The target is the sulfur carrier protein TusA from Gammaproteobacteria.

Target sequence: MVDSADSLPSCHAELDTTGLYCPEPIMLMHNKVRDMQAGEVLKVIASDPATTRDVPKFCGFLGHDLLHQCEQEGHYLYFIRLGHS

Starting minibinder, the first template: SKFLIIIWYDKDGNLRVKVFDERGNVWNYRMFSDEPDALEVVREVIRRVAEDIEELRRPRAEVLIFFADRYRNYYIMLFRGGEVELLSEMPYHQ

Predicted starting complex, target first:
Amino acid sequence: MVDSADSLPSCHAELDTTGLYCPEPIMLMHNKVRDMQAGEVLKVIASDPATTRDVPKFCGFLGHDLLHQCEQEGHYLYFIRLGHS
Amino acid sequence: SKFLIIIWYDKDGNLRVKVFDERGNVWNYRMFSDEPDALEVVREVIRRVAEDIEELRRPRAEVLIFFADRYRNYYIMLFRGGEVELLSEMPYHQ
Repeated sequence: MVDSADSLPSCHAELDTTGLYCPEPIMLMHNKVRDMQAGEVLKVIASDPATTRDVPKFCGFLGHDLLHQCEQEGHYLYFIRLGHS
Repeated sequence: SKFLIIIWYDKDGNLRVKVFDERGNVWNYRMFSDEPDALEVVREVIRRVAEDIEELRRPRAEVLIFFADRYRNYYIMLFRGGEVELLSEMPYHQ
């Protein structure tokens, strides 16, 4: 029973929103997910602390799974698995 | 049906609205509103958008709204059951 608890999810795409402020990161995220398939994982990189509130709301509303959220080198990272819809 | 609505003011003071549906369609609006209350602005936006999008007039419609006002306040609101509910209000950069 060795699970991937010590590893980050694989990602199929990456979106860098550093230097942008809400609502721009949310707009870019939604545009990006339109090009992706259900089950795929998007890594989002952000510098705006408002994303810590926006991203969970976005995911919960649209049925996406926020697999992991962390901070790295002064940025916020979000790993989002797209829901089936 | 679920929609995402993003609302902000452009540099000329016009209210800009971007609407996304679950199928990847996008609608864009440029509006004026003289409403002082953020909830009333959002209600006005939804009424305008519902003129174009029949699904928004249906009882099952749900909309998540992100609204950035001129004073760098951000609002997250939910429209469902014909009503707008404020979920969060926060200062931008604070």

All structures and outcomes described here are computed predictions, and none has been verified by experiment.

## Mutant 1

With Ile6→Glu/Tyr74→Val, the modelled interface deteriorates sharply. In the template, Ile6 on strand 1 meets the target's Pro23, Ile26 and Met27, while Tyr74 on strand 5 covers target Cys22. The mutant cannot be placed reliably. A carboxylate facing a nonpolar patch is a plausible cause, although losing the aromatic ring may contribute.

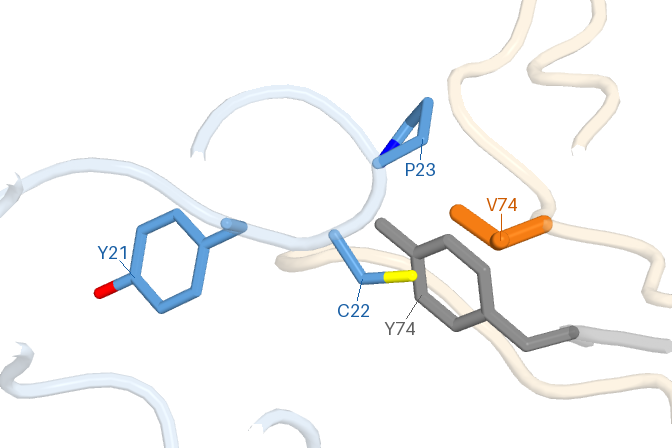
Tyr74→Val beside target Tyr21, Cys22 and Pro23, with the old side chain gray, the new one orange and target residues blue. In every panel, a dashed line is a polar contact in that particular model; only those that persist from model to model count as bonds in the text.

## Mutant 2

Leu64→Tyr/Phe66→Lys, both on strand 4, ranks far lower than the template. Leu64 originally rests on target Phe61, and Phe66 on target Ile26 and Asp54. No dependable arrangement emerges after the swaps, perhaps because tyrosine crowds one site or lysine buries a charge in the other.

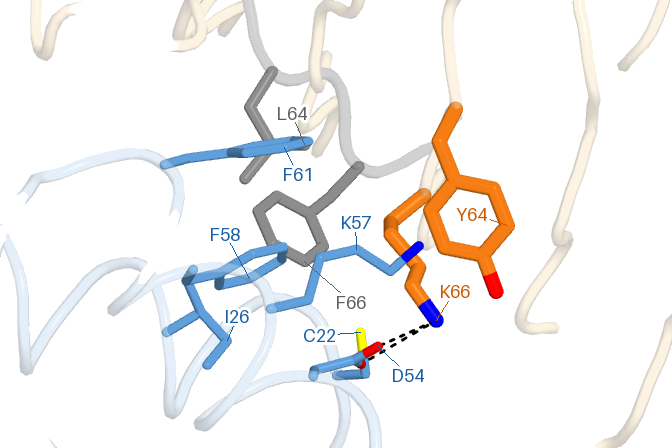
Leu64→Tyr/Phe66→Lys near target Ile26, Asp54, Phe58 and Phe61.

## Mutant 3

Leu4→Phe/Phe66→Tyr underperforms in silico. On the target, the enlarged strand 1 residue keeps His30 but exchanges Phe58 for Ile26 and Phe61. Tyr66 hydrogen-bonds to the backbone of target Asp54 yet leaves Ile26, and binder Leu78 parts from target Phe61. The new bond apparently fails to offset the rearranged packing.

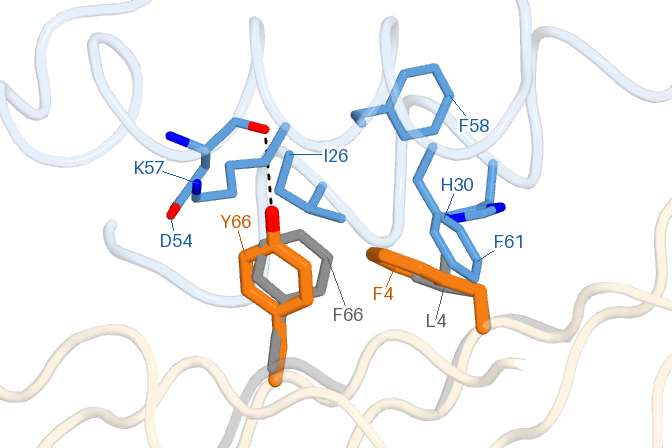
Leu4→Phe/Phe66→Tyr with target Ile26, His30, Asp54, Phe58 and Phe61.

## Mutant 4

Glu62→Val/Leu64→Lys is predicted to diminish binding greatly. Both original strand 4 residues lie against target Phe61, whereas the mutant's position is uncertain. Lysine is probably a poor substitute for a compact hydrophobe beside this ring, though the two effects cannot be separated.

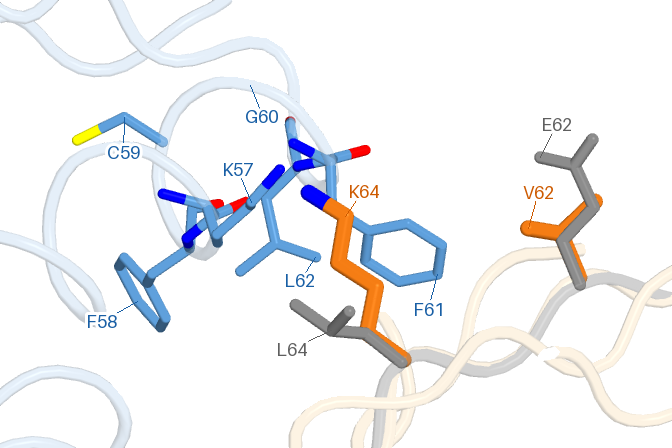
Glu62→Val/Leu64→Lys, laid onto the template's pose, near target Lys57, Phe58 and Phe61.

## Mutant 5

The ranking is essentially unchanged by Phe66→Tyr/Leu78→Tyr, and the template stays. Tyr66 retains target Ile26 and Asp54 and adds hydrogen bonds to the backbone of Asp54 and Phe58. Tyr78, on strand 5, meets target Phe61 as leucine did. In this pairing, extra hydrogen bonds bring no net benefit.

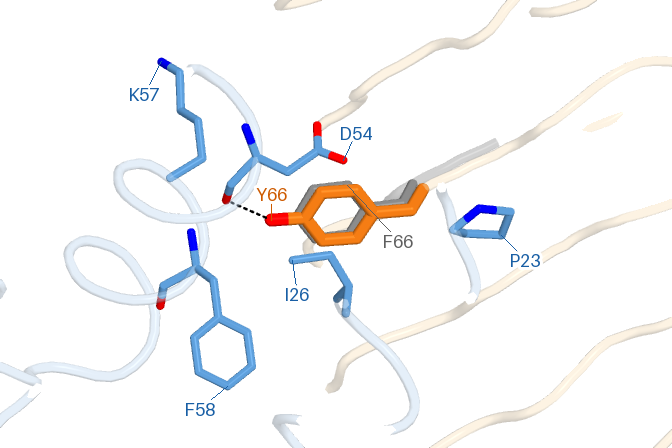
Phe66→Tyr among target Ile26, Asp54 and Phe58.

## Mutant 6

Lys2→His/Val63→Leu/Leu78→Pro is computed to be unfavorable. His2 still touches target Phe61 but lacks lysine's hydrogen bond to its backbone, and binder residue 63 remains peripheral. Pro78 gives up the contact with Phe61, and binder Met90 leaves target Arg53. Proline, which has no backbone NH, may also disturb strand 5.

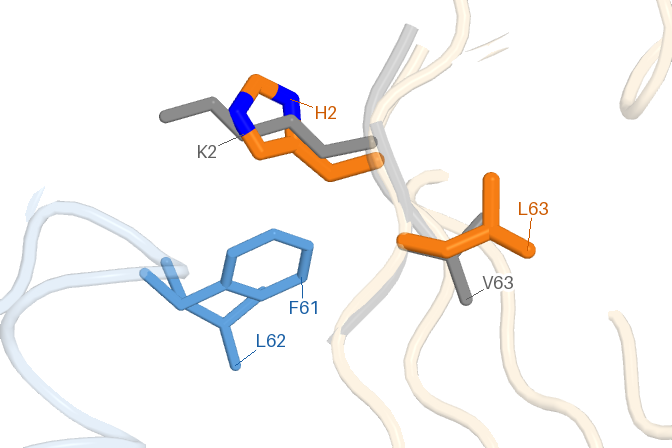
Lys2→His/Val63→Leu beside target Phe61 and Leu62.

## Mutant 7

The strand 1 pair Lys2→Ile/Phe3→Tyr ranks lower. Ile2 stays against target Phe61 without bonding to its backbone, while either ring at binder position 3 only grazes it. Although binder Ser88 gains contact with target Arg53, this second setback suggests that the lysine's hydrogen bond matters.

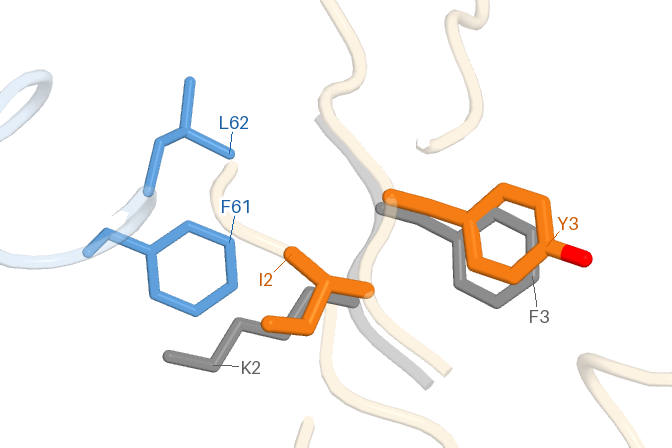
Lys2→Ile/Phe3→Tyr beside target Phe61 and Leu62.

## Mutant 8

Leu64→Val/Phe66→Tyr underperforms severely in silico. The template's contacts with target Phe61, Ile26 and Asp54 give way to a poorly defined complex. Since mutant 5 tolerates Tyr66, suspicion falls on valine, which may be too short to support the target's Phe61.

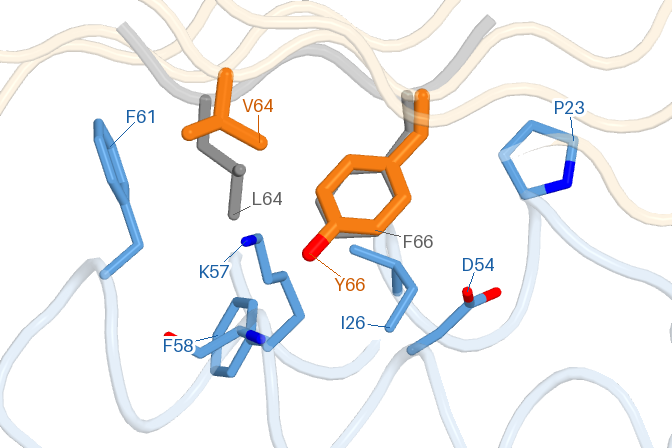
Leu64→Val/Phe66→Tyr with target Ile26, Asp54 and Phe61.

## Mutant 9

With Ile6→Phe/Glu62→Ile, the modelled interface improves greatly, and this mutant becomes the template. Phe6 keeps target Ile26 and Met27 while releasing Pro23, and Ile62 still meets target Phe61. Binder Leu4 now reaches Phe61 as binder Leu78 withdraws, and binder Phe20 extends to target Asn31 and Arg34. The larger ring plausibly fills the nonpolar patch better, but neither swap is isolated.

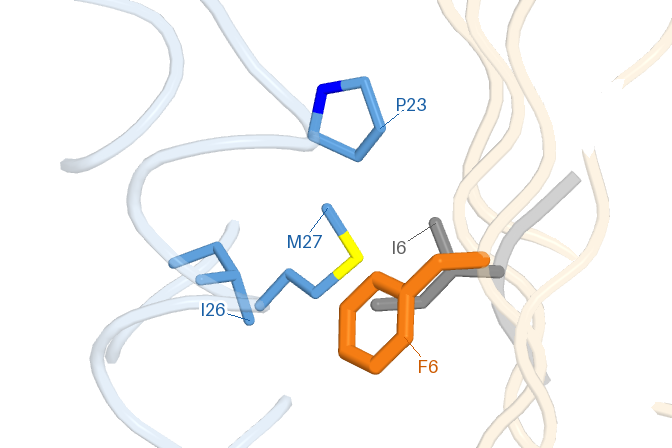
Ile6→Phe facing target Pro23, Ile26 and Met27.

## Mutant 10

Against the new template, Val63→Ala/Leu64→His ranks lower. Ala63 loses a marginal contact with target Phe61, which His64 still meets. Binder Lys2 no longer lies against Phe61, nor binder Phe66 against target Asp54. The polar imidazole may fit less well than leucine and loosen its neighbors.

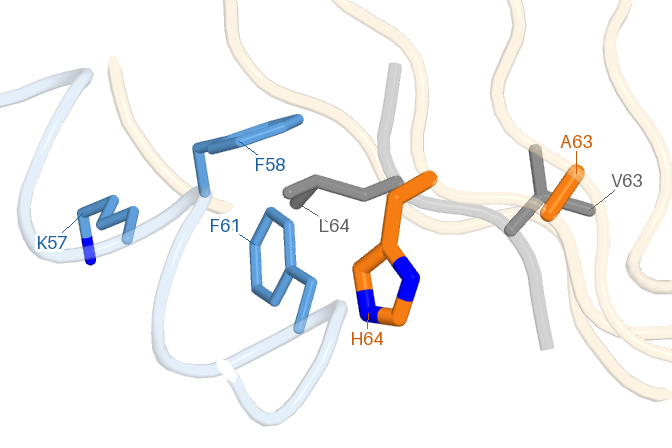
Val63→Ala/Leu64→His near target Lys57, Phe58 and Phe61.

## Mutant 11

Phe6→Tyr/Phe66→Asn is computed to be strongly unfavorable. Tyr6 adds target Pro23 to Ile26 and Met27, and binder Tyr92 gains a hydrogen bond to the backbone of target Cys22. Asn66, however, trades packing against target Ile26 and Asp54 for a hydrogen bond to Asp54. The lost ring is a likely cost, as is possibly burying the Tyr6 hydroxyl.

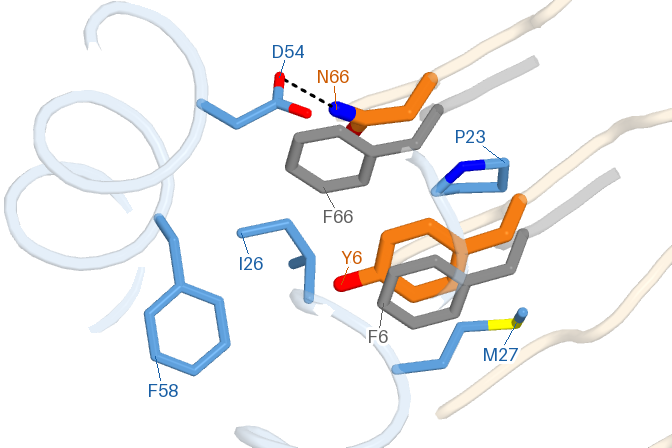
Phe6→Tyr/Phe66→Asn with target Pro23, Ile26, Met27 and Asp54.

## Mutant 12

Lys2→Met/Ala68→Ser is predicted to diminish binding markedly. In the template, Lys2 bonds to the backbone of target Phe61, and Ala68 on strand 4 skims target Cys22 and Pro23. The mutant has no trustworthy placement. Methionine's side chain cannot donate that bond, and serine adds polarity near a nonpolar loop, so either could be responsible.

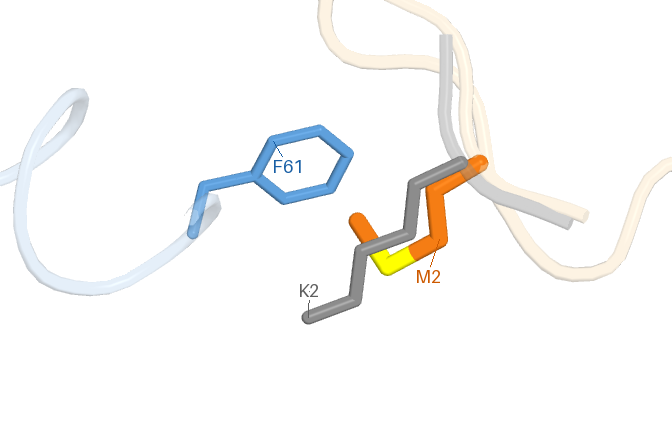
Lys2→Met, laid onto the template's pose, beside target Phe61.

## Mutant 13

The modelled interface deteriorates steeply with Phe20→Ala/Leu64→His. Phe20 on strand 2 spans the target's His30, Asn31 and Arg34, whereas alanine scarcely reaches His30. His64 keeps target Phe61 and adds Lys57. Because mutant 10 also carries His64 and suffers less, removing the ring probably explains the deeper fall.

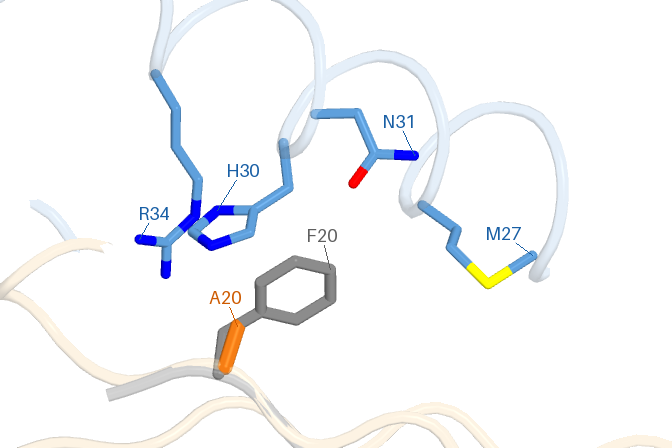
Phe20→Ala opposite target His30, Asn31 and Arg34.

## Mutant 14

Val26→Gln/Phe66→Tyr ranks far lower. Binder Val26, on strand 3, only brushes target Arg34, while glutamine leans on it and hydrogen-bonds to target Asn31. Tyr66 preserves its packing and bonds to the backbone of target Asp54 and Phe58. Binder Ile76 shifts from target Asp54 to Arg53, which binder Ser88 also reaches. These contacts do not explain the decline.

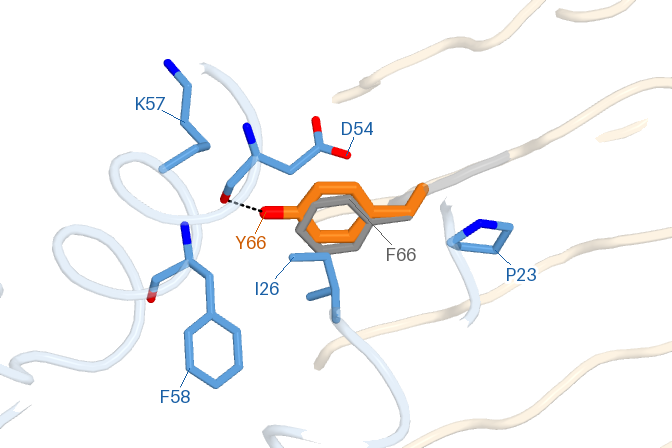
Phe66→Tyr near target Ile26, Asp54 and Phe58.

## Mutant 15

Ile62→Glu/Val63→Ala/Ile76→Leu outperforms the template in silico, and all three swaps are carried forward. Binder positions 62 and 63 relate to target Phe61 as before. On strand 5, Leu76 exchanges target Asp54 for Arg53 and Lys57, whose long aliphatic stems may suit leucine. The return of Glu62 also hints that Phe6 drives the gain in mutant 9.

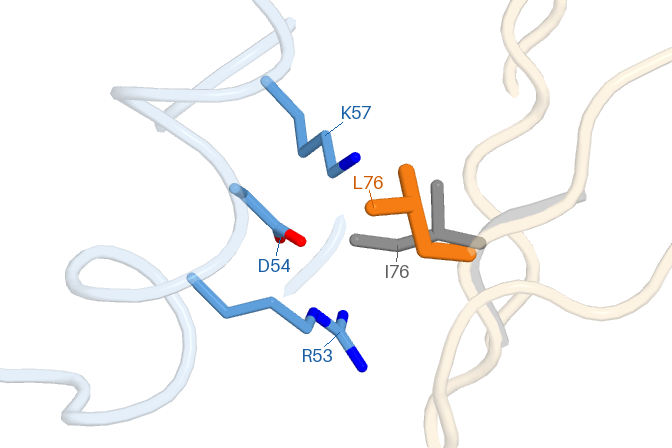
Ile76→Leu beside target Arg53, Asp54 and Lys57.

## Mutant 16

Ala63→Tyr/His93→Arg is computed to be unfavorable. The binder's loop residue His93 hydrogen-bonds to target Asp48 and rests on Pro49, but arginine makes no lasting contact. Tyr63, like alanine, hardly reaches target Phe61. Either the lost loop contacts or the added bulk on strand 4 could account for the result.

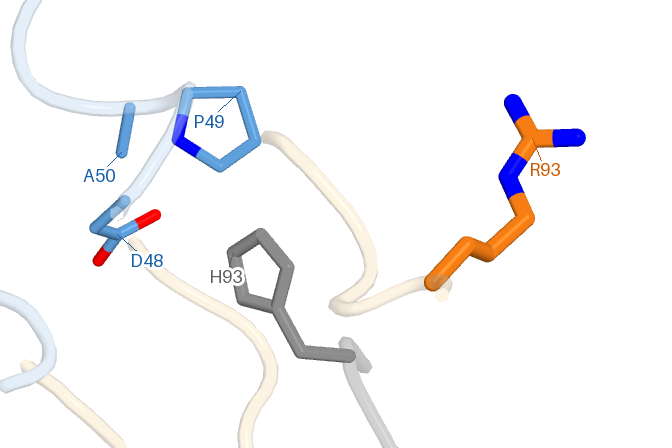
His93→Arg near target Asp48, Pro49 and Ala50.

## Mutant 17

Leu78→Tyr/His93→Leu ranks about level with the template, which is retained. Tyr78 touches target Phe61 more lightly than leucine, and Leu93 abandons target Asp48 and Pro49. The histidine's contacts thus seem dispensable, pointing to Tyr63 or the arginine itself as the liability in mutant 16.

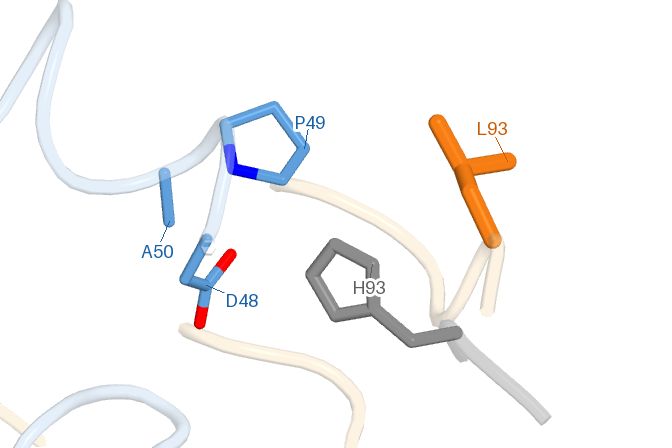
His93→Leu near target Asp48, Pro49 and Ala50.

## Mutant 18

Glu62→Arg/Tyr74→Arg is predicted to boost binding, and both swaps are kept. Arg62 maintains the contact with target Phe61. Arg74 still covers target Cys22, and now also reaches Ala50 and forms a salt bridge with Asp48. Nearby, binder Ala68 settles against target Cys22, and binder Arg72 and Tyr92 against target Tyr21. Arginine plausibly suits position 74 by combining a nonpolar stem with a complementary charge, though Arg62 may share the credit.

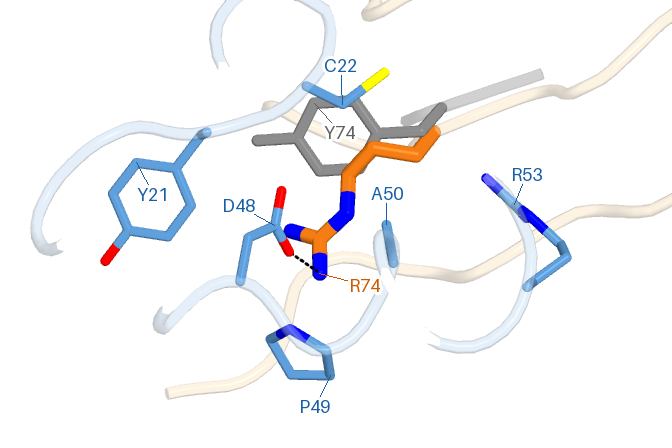
Tyr74→Arg among target Tyr21, Cys22, Asp48 and Ala50.

## What the predictions favor

Mutant 18 is the best design overall, ranking far higher than the start, with a confidently predicted interface. Its net swaps are Ile6→Phe/Glu62→Arg/Val63→Ala/Tyr74→Arg/Ile76→Leu.

Final sequence: SKFLIFIWYDKDGNLRVKVFDERGNVWNYRMFSDEPDALEVVREVIRRVAEDIEELRRPRARALIFFADRYRNRYLMLFRGGEVELLSEMPYHQ

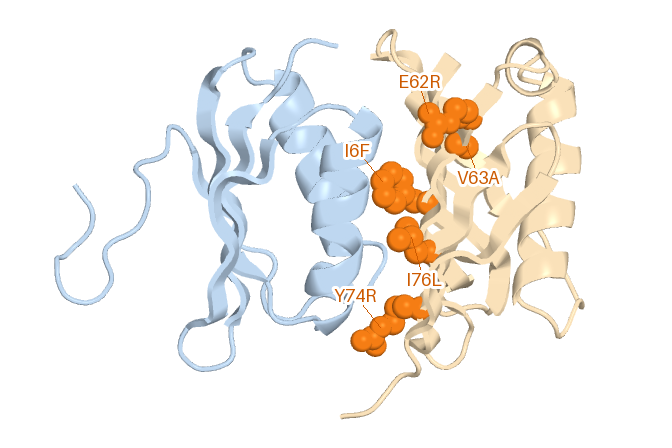
The final complex, with the target pale blue, the binder pale orange and side chains that differ from the start as orange spheres.

The predictions favor a sheet that presents a hydrophobic center to the helices of TusA. Phenylalanine at binder position 6 covers target Pro23, Ile26 and Met27, another at 66 meets target Ile26 and Asp54, and a third at 20 spans target His30, Asn31 and Arg34. Leucines at binder positions 4 and 64 both engage target Phe61, and a leucine at 76 lies against target Arg53 and Lys57.

Around this center, the favored polar residues are long and basic: binder Lys2 bonds to the backbone of target Phe61, and binder Arg74 pairs with target Asp48. Binder position 62 accepts acidic, nonpolar or basic side chains, and 78 accepts leucine or tyrosine.

Because the swaps come in combination, the features to avoid are inferred. They include charge in the hydrophobic center, replacement of Lys2 or Leu64, loss of the rings at 20 and 66, and proline within a strand. Added hydrogen bonds alone are a poor guide, since no mutant carrying Tyr66 or Asn66 ranks higher than its template.